The target is the RNase III domain of Ribonuclease 3 from Onion yellows phytoplasma.

Target sequence: IQTLFQTLNITPQNLTLYKQALTHSSYSNEQNPPQEDNERLEFLGDAIVGLLMADYLYSQSKEDEGIMTKKRAQAVCERSLTIYAHNIELQNYLLLGKGEKNKDFNAKSIIADTFEALFGAIYLDLG

Starting nanobody, numbered sequentially rather than by an antibody scheme: ELQLVESGGGLVQAGGSLTVSCAASGRGLIVLEMAWSRQAPGKERELVAGIDLFGDTKYADTVKGRFTISRDNAKNTLYLQMNSLKPEDTAMYYCAALWISTRRLRVRDWYWGQGTQVTVSG

The predicted pose of the binder on its target:
């Protein structure tokens, strides 16, 4: 996790938020006591990523709202989020339960959700 | 930090071709746009070509039809194919990127590379 912080130039104030963001429910459910998973952070992060893309699109052109809505959806879809996550090697830090580690087909949705949860953690920790 | 590393510059004869590339390493959270600019000795830096997150491109009038910008979003790598090169194209070529960073979960921090020299001899 320290490598991720160096990569992103983050000085964490609350390390627990970032550990939570990297925790899939399959991993948290195997812990005793169960750990907080990243689902609530993902919910928050989804809004933040959407806001940042809307801000960018508004600033870049005078396009109609309908066009900007379609572009935002494209920019924050699962495929795009997966690309962004891989570019920072986020897959190397993700905490998965044993059953989930063996399911290759789940990797894209999980890493995209983790990327959004990371935004939630950064928002709460650093503002 | 986002780190931009240009490569592929060199000496080429007029009429020739050259490809320069720029690898974005290090870590913007999301790289929104990438661009090439250039600066000849004694001149102001000028935009050469840009490409946004959606693949939309822009070109300076002086390079239209001769230069092609492209981007591999999976690798965050930017390319500039330069054809029909002229002595006037001699310049230091800089890669630039606009990205979302951790310091500000808002707006447009442009970052510039160190440049790669392109020299076109007649």
């Amino acid at each position: 996790i320290q490598t991720l912080f160096q990569t992103l130039n983050i000085t964490p104030q609350n390390l627990t938020l970032y550990k939570q963001a990297l925790t899939h429910s399959s991993y948290s459910n195997e812990q005793n006591p169960p750990q907080e998973d990243n689902e609530r952070l993902e919910f928050l992060g989804d809004a933040i990523v959407g806001l940042l893309m809307a801000d960018y699109l508004y600033s870049q052109s005078k396009e109609d709202e309908g066009i900007m809505t379609k572009k935002r959806a494209q920019a924050v879809c699962e495929r795009s989020l997966t690309i962004y996550a891989h570019n920072i090697e986020l897959q190397n830090y993700l905490l998965l339960g044993k059953g989930e580690k063996n399911k290759d087909f789940n990797a894209k949705s999980i890493i995209a959700d983790t990327f959004e949860a990371l935004f939630g953690a950064i928002y709460l920790d650093l503002g | 930090e986002l780190q931009l590393v240009e490569s592929g510059g060199g000496l080429v004869q007029a009429g020739g071709s050259l490809t320069v590339s720029c690898a974005a390493s290090g870590r913007g959270l999301i790289v929104l746009e990438m661009a090439w600019s250039r600066q000849a000795p004694g001149k102001e830096r000028e935009l050469v070509a840009g490409i946004d997150l959606f693949g939309d491109t822009k070109y300076a009038d002086t390079v239209k039809g001769r230069f092609t910008i492209s981007r591999d979003n999976a690798k965050n790598t930017l390319y500039l194919q330069m054809n029909s090169l002229k002595p006037e194209d001699t310049a230091m070529y800089y890669c630039a990127a606009l990205w979302i960073s951790t310091r500000r979960l808002r707006v447009r921090d442009w970052y510039w590379g160190q440049g790669t020299q392109v020299t076109v001899s007649g």

Every structure and binding outcome described here is computed, not measured.

## Trial 1: Leu32Gln/Leu98Ile

When Leu32Gln/Leu98Ile is introduced into the starting design, predicted binding declines sharply. Beforehand, Leu32 in CDR1 lies against the target's Met53 and Tyr56, while Leu98 in CDR3 only grazes that tyrosine. The variant cannot be placed reliably on the target. A polar amide probably suits this greasy patch poorly, but the two swaps cannot be judged separately.

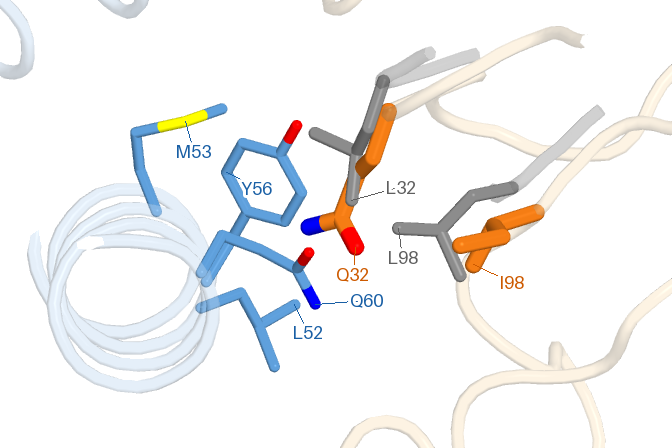
Leu32Gln/Leu98Ile beside the target's Leu52, Met53, Tyr56 and Gln60, with old side chains gray, new ones orange and target residues blue. Dashes in these pictures mark polar contacts in a single prediction; the text follows the consensus of the predictions, so the two can differ.

## Trial 2: Ile30Phe/Leu105Val

Here Ile30Phe/Leu105Val is examined, again in the starting design. Modelled binding is greatly diminished. Ile30 in CDR1 nestles among the target's Met53, Tyr84, Phe115 and Phe119, and Leu105 in CDR3 covers its Leu52, Phe119, Ile122 and Tyr123. No dependable arrangement emerges for the variant. The ring may crowd one site, or the shorter valine may underfill the other.

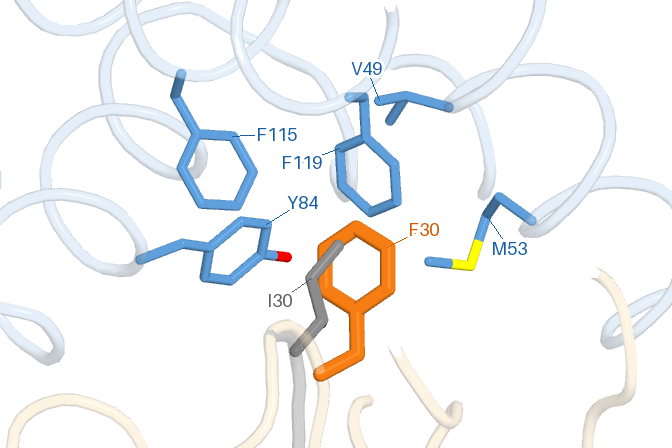
Ile30Phe among the target's Val49, Met53, Tyr84, Phe115 and Phe119.

## Trial 3: Glu33Asp/Arg108Glu

In the Glu33Asp/Arg108Glu variant, predicted recognition of the target is improved, making it the running best. Asp33 in CDR1 keeps the glutamate's hydrogen bond and packing with the target's Tyr56, while CDR3 position 108 gives up a glancing contact with its Ser59.

Elsewhere, the binder's Leu53 gains packing and a backbone hydrogen bond with that tyrosine, and its Gly28 bonds backbone to backbone with the target's Thr7. The binder's Leu29 loses its hydrophobic contacts. The shorter acid may let neighbouring loops settle closer, though the charge reversal could also contribute.

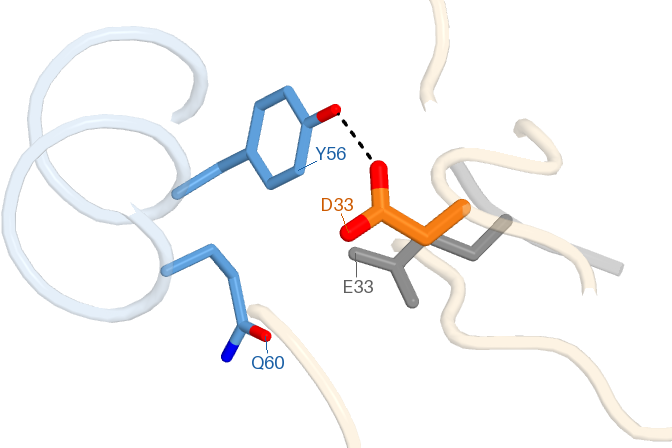
Glu33Asp beside the target's Tyr56 and Gln60.

## Trial 4: Phe54Leu/Thr102Arg

When Phe54Leu/Thr102Arg is introduced into the running best, computed binding falls steeply. Phe54 in CDR2 spans the target's Tyr56, Leu57, Lys71, Gln74 and Ala75. Thr102 in CDR3 hydrogen-bonds to the target's Leu8 backbone and touches its Phe119. The variant has no trustworthy placement. A long, charged arginine among hydrophobic residues is a plausible culprit, but this pair alone cannot separate it from the loss of the ring.

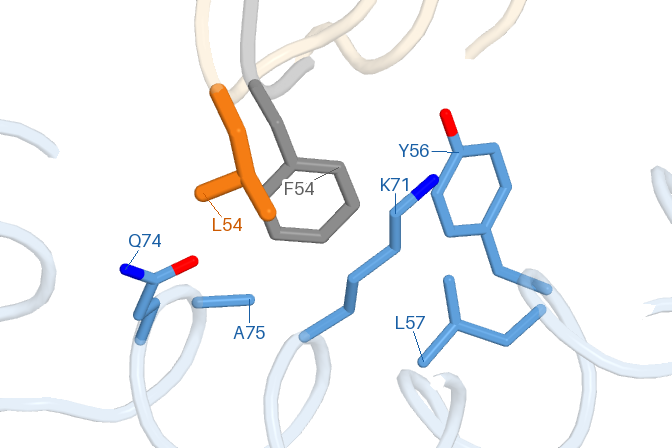
Phe54Leu with the target's Tyr56, Leu57, Lys71, Gln74 and Ala75.

## Trial 5: Leu32Val/Trp110Lys

Here Leu32Val/Trp110Lys is examined, and predicted binding is diminished. The binder's Val32 still meets the target's Tyr56 but, unlike leucine, misses its Met53. In CDR3, Lys110 loses the tryptophan's faint contact with the target's Gln60. The binder's Leu105 picks up the target's Leu52, apparently without making good the loss. Position 32 may need leucine's reach.

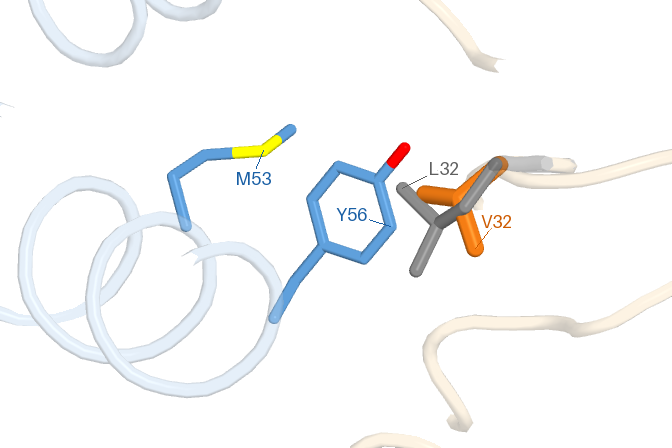
Leu32Val beside the target's Met53 and Tyr56.

## Trial 6: Phe54Met/Leu98Tyr

In the Phe54Met/Leu98Tyr variant, modelled recognition is far poorer than in the running best. The binder's Met54 holds none of the phenylalanine's contacts, whereas Tyr98 rests on the target's Tyr56 and Gln60 just as leucine does. Added packing by the binder's Ile30 and Leu53 does not compensate. The vacated CDR2 site looks the likelier cost, whether flexible methionine or bulkier tyrosine brings it about.

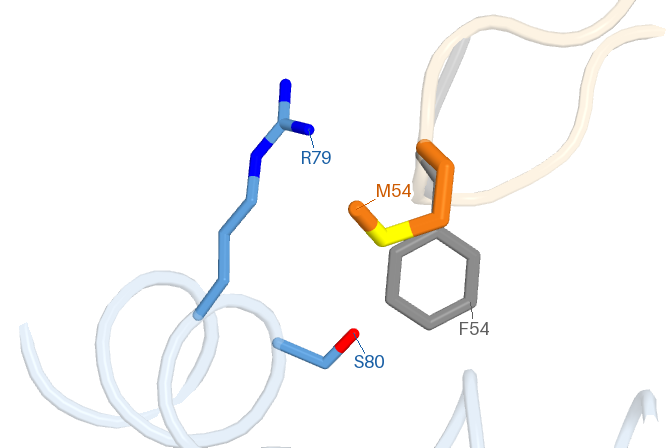
Phe54Met near the target's Arg79 and Ser80, with the old binder laid onto the new pose.

## Trial 7: Asp33Leu/Arg106Lys

When Asp33Leu/Arg106Lys is introduced, predicted binding declines. The binder's Leu33 has no side-chain group to hydrogen-bond with the target's Tyr56, and merely brushes it and Gln60. The binder's Leu53 also lets go of that tyrosine, and Gly28 loses its backbone bond, although Leu29 regains some packing. In CDR3, either residue at 106 only skims the target's Leu52, so losing aspartate is the more plausible cause.

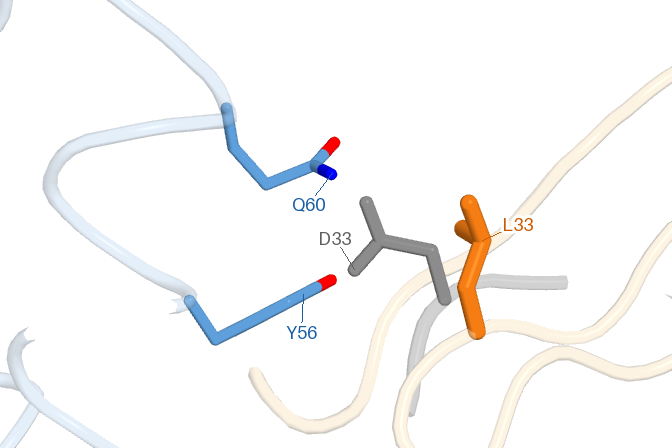
Asp33Leu beside the target's Tyr56 and Gln60.

## Trial 8: Arg27Gly/Gly28Thr

Here the CDR1 pair Arg27Gly/Gly28Thr is examined. Computed binding is enhanced, and both swaps join the running best. Arg27's packing against the target's Thr7 disappears, and Gly27 takes over the backbone hydrogen bond to it from position 28. The new Thr28 lightly touches the target's Leu8 and Ile88.

The binder's Leu29 and Ile30 now reach the target's Phe119, while its own Phe54, Ile100 and Thr102 shed some packing. Glycine at 27 may free the loop to lie more comfortably.

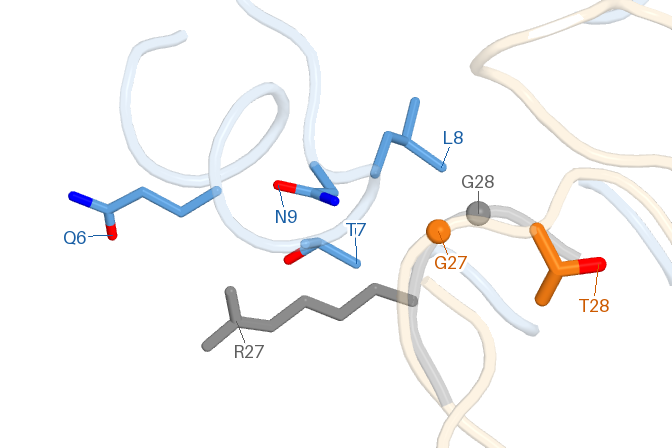
Arg27Gly/Gly28Thr along the target's Gln6, Thr7, Leu8 and Asn9.

## Trial 9: Thr28Gly/Thr102Ile

In the Thr28Gly/Thr102Ile variant, predicted recognition is improved over the running best, and both swaps are carried forward. The restored Gly28 reclaims the backbone bond to the target's Thr7 from Gly27. Ile102 gives up threonine's hydrogen bond to the target's Leu8 and contact with its Ile10, and sits against its Leu8, Phe115 and Phe119.

The binder's Phe54 and Ile100 recover their lost packing and Arg103 meets the target's Asn9, while the binder's Leu29 withdraws. Isoleucine seems a better match for the aromatic patch, though glycine may share the credit.

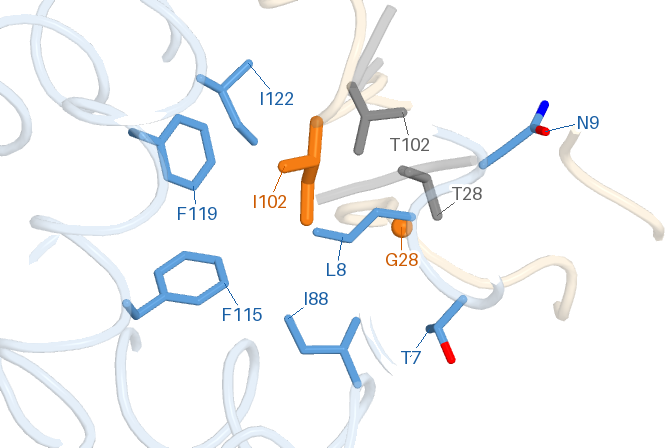
Thr28Gly/Thr102Ile with the target's Thr7, Leu8, Phe115 and Phe119.

## Trial 10: Ile102Leu/Leu105Tyr

When Ile102Leu/Leu105Tyr is introduced into the running best, modelled binding declines sharply. Leu102 keeps the target's Phe119 but trades its Leu8 and Phe115 for Ile122. Tyr105 leaves the target's Phe119, reaches its Ile48 and Gly127, and hydrogen-bonds to the backbone of its Ile122 and Tyr123.

The binder's Leu29 moves onto the aromatic patch, but Leu53 loses its hydrogen bond, and Phe54 its packing, with the target's Tyr56. The new polar bonds may come at the price of poorer seating overall.

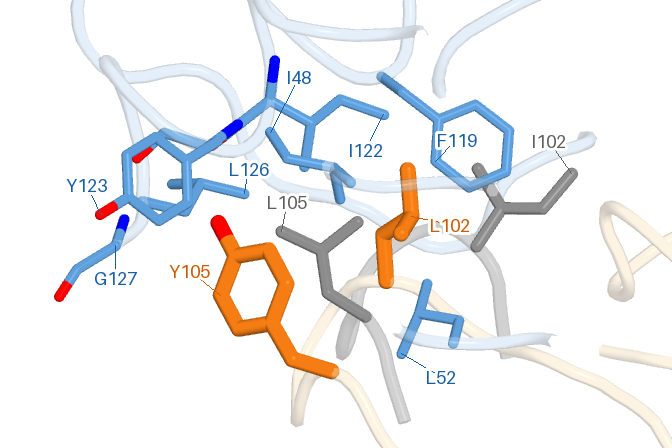
Ile102Leu/Leu105Tyr among the target's Ile48, Phe119, Ile122, Tyr123 and Gly127.

## Trial 11: Gly27Arg/Trp99Tyr

Here Gly27Arg/Trp99Tyr is examined, and binding is predicted to diminish. Arg27 leans on the target's Thr7, which glycine hardly touches, and neither aromatic residue at CDR3 position 99 makes a lasting contact. The binder's Asp56 ends up near the target's Glu63, a potentially repulsive pairing. Altered loop shape could matter, but the direct contacts do not explain the result.

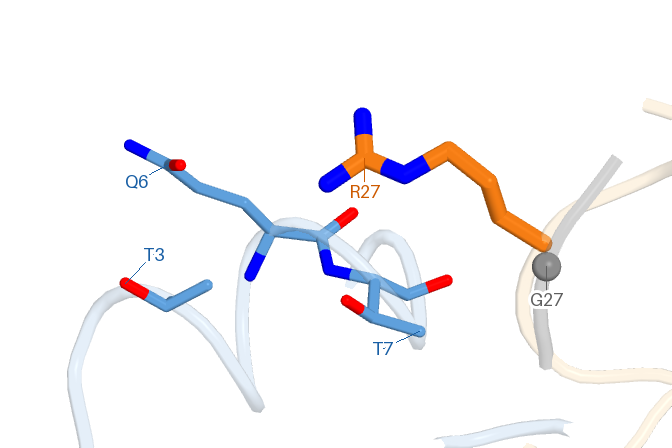
Gly27Arg beside the target's Thr3, Gln6 and Thr7.

## Trial 12: Ile102Val/Val107Ile

In the Ile102Val/Val107Ile variant, computed recognition is poorer than in the running best. Val102 retains the target's Leu8 and Phe119 but falls short of its Phe115. In CDR3, Ile107 lies on the target's Asp55 and Tyr56 as valine does, while Leu98 loses the target's Gln60. Removing a single carbon at 102 probably leaves the hydrophobic patch underfilled.

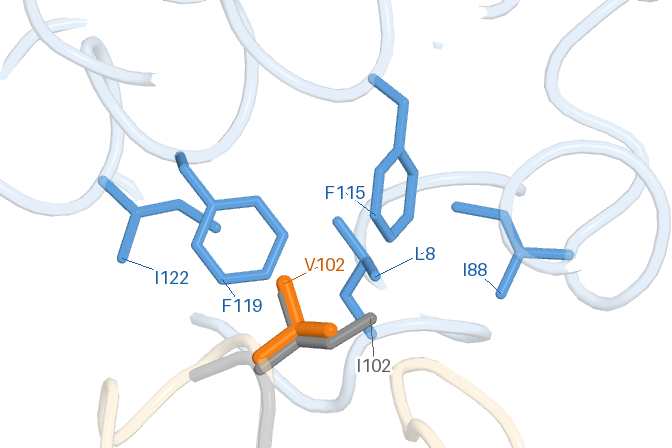
Ile102Val among the target's Leu8, Ile88, Phe115, Phe119 and Ile122.

## Trial 13: Phe54Leu/Arg103Glu

When Phe54Leu/Arg103Glu is introduced, predicted binding holds about steady, and the running best is unchanged. Leu54 keeps the target's Lys71, Gln74 and Ala75 but loses its Tyr56 and Leu57. Glu103 in CDR3 preserves arginine's packing with the target's Asn9 and Ile10 and adds a hydrogen bond to Asn9. The binder's Asp52 also forms a salt bridge with the target's Lys71.

These gains may offset the smaller side chain. Leucine's acceptability here also points toward Thr102Arg as the main problem in trial 4, although the backgrounds differ.

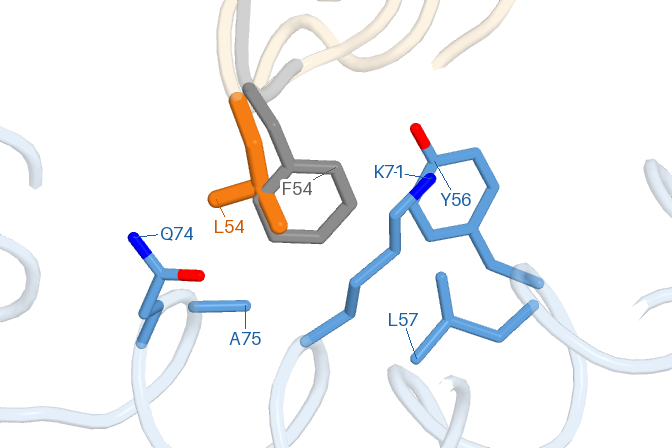
Phe54Leu with the target's Tyr56, Leu57, Lys71, Gln74 and Ala75.

## Trial 14: Gly27Arg/Leu105Gly

Here Gly27Arg/Leu105Gly is examined. Modelled binding is diminished. Without a side chain, position 105 abandons the target's Phe119, Ile122 and Tyr123 and only grazes its Leu52. Arg27 adds packing with the target's Thr7 and a hydrogen bond to its Asn9, and the binder's Asp52 and Arg103 gain polar contacts. These seem unable to replace buried leucine, though arginine may carry its own cost.

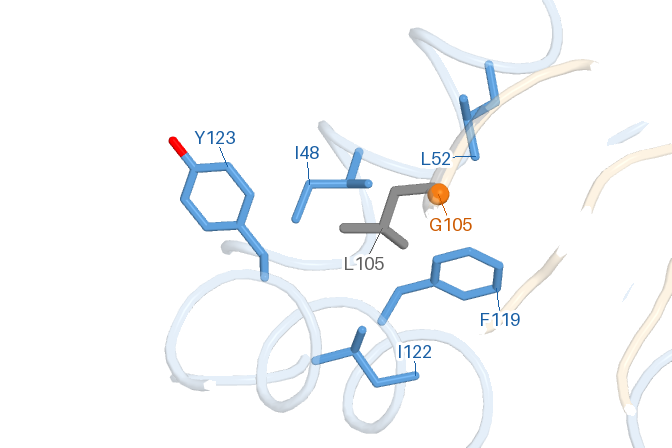
Leu105Gly with the target's Ile48, Leu52, Phe119, Ile122 and Tyr123.

## Trial 15: Gly28Thr/Asp33Ser

In the Gly28Thr/Asp33Ser variant, predicted recognition is poorer than in the running best. Thr28 loses the backbone bond to the target's Thr7. Ser33 still hydrogen-bonds to the target's Tyr56 but no longer packs against it. The binder's Phe54 also slips off that tyrosine, and its Leu29 replaces Ile102 on the target's Phe115. A hydrogen bond alone may be insufficient at 33, or threonine may distort CDR1.

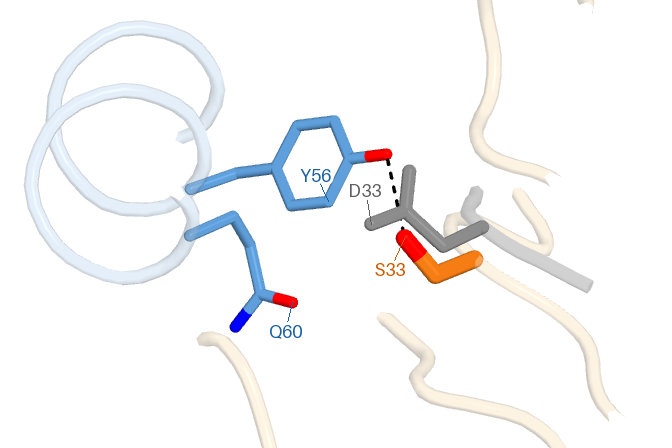
Asp33Ser beside the target's Tyr56 and Gln60.

## Trial 16: Leu53Lys/Phe54Tyr

When Leu53Lys/Phe54Tyr is introduced into CDR2, computed binding drops steeply. The nanobody shifts on the target. Lys53 leaves the target's Met53 and Tyr56 for marginal contact with its Val76 and Ser80, and Tyr54 leaves the phenylalanine's site for the target's Arg79. The binder's Ile30 and Leu32 lose the target's Met53, and its Asp56 loses a salt bridge to the target's Lys71. An added charge and hydroxyl are probably hard to bury on this largely nonpolar surface.

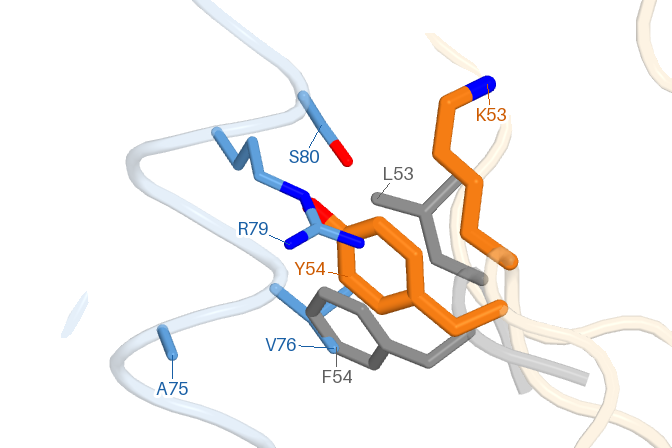
Leu53Lys/Phe54Tyr near the target's Ala75, Val76, Arg79 and Ser80, with the old binder laid onto the new pose.

## The overall best

The best design is that of trial 9, which differs from the start by Arg27Gly/Glu33Asp/Thr102Ile/Arg108Glu. It is predicted to bind far better than the start, and its interface is modelled with confidence.

Its sequence: ELQLVESGGGLVQAGGSLTVSCAASGGGLIVLDMAWSRQAPGKERELVAGIDLFGDTKYADTVKGRFTISRDNAKNTLYLQMNSLKPEDTAMYYCAALWISIRRLRVEDWYWGQGTQVTVSG

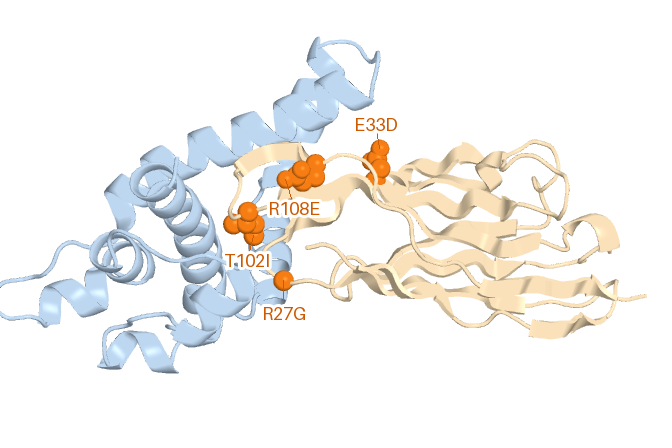
The whole final complex, with the target pale blue, the binder pale orange and side chains that differ from the start as orange spheres.

## What this target wants

The predictions favor closely fitted hydrophobic side chains on the target's helices, supported by well-placed polar bonds. Because the swaps come in pairs, preferences at single positions remain inferences.

Around the target's Met53 and Tyr56, they favor leucines at binder positions 32 and 53, and an aspartate at 33 that both touches and hydrogen-bonds to the tyrosine. Binder position 54 suits phenylalanine, with leucine tolerated in one setting, and the binder's Asp56 pairs with the target's Lys71.

On the patch formed by the target's Leu8, Phe115, Phe119, Ile122 and Tyr123, they favor aliphatic residues of the proper size: the binder's Ile30, Ile102 and Leu105. Beside the target's Thr7, they favor glycines at binder positions 27 and 28, with the backbone making the bond.

The predictions argue against charged or strongly polar residues at the hydrophobic positions, shorter side chains at 32, 102 or 105, and aromatic rings at 30 or 105. They also disfavor gaining peripheral hydrogen bonds at the expense of this central packing.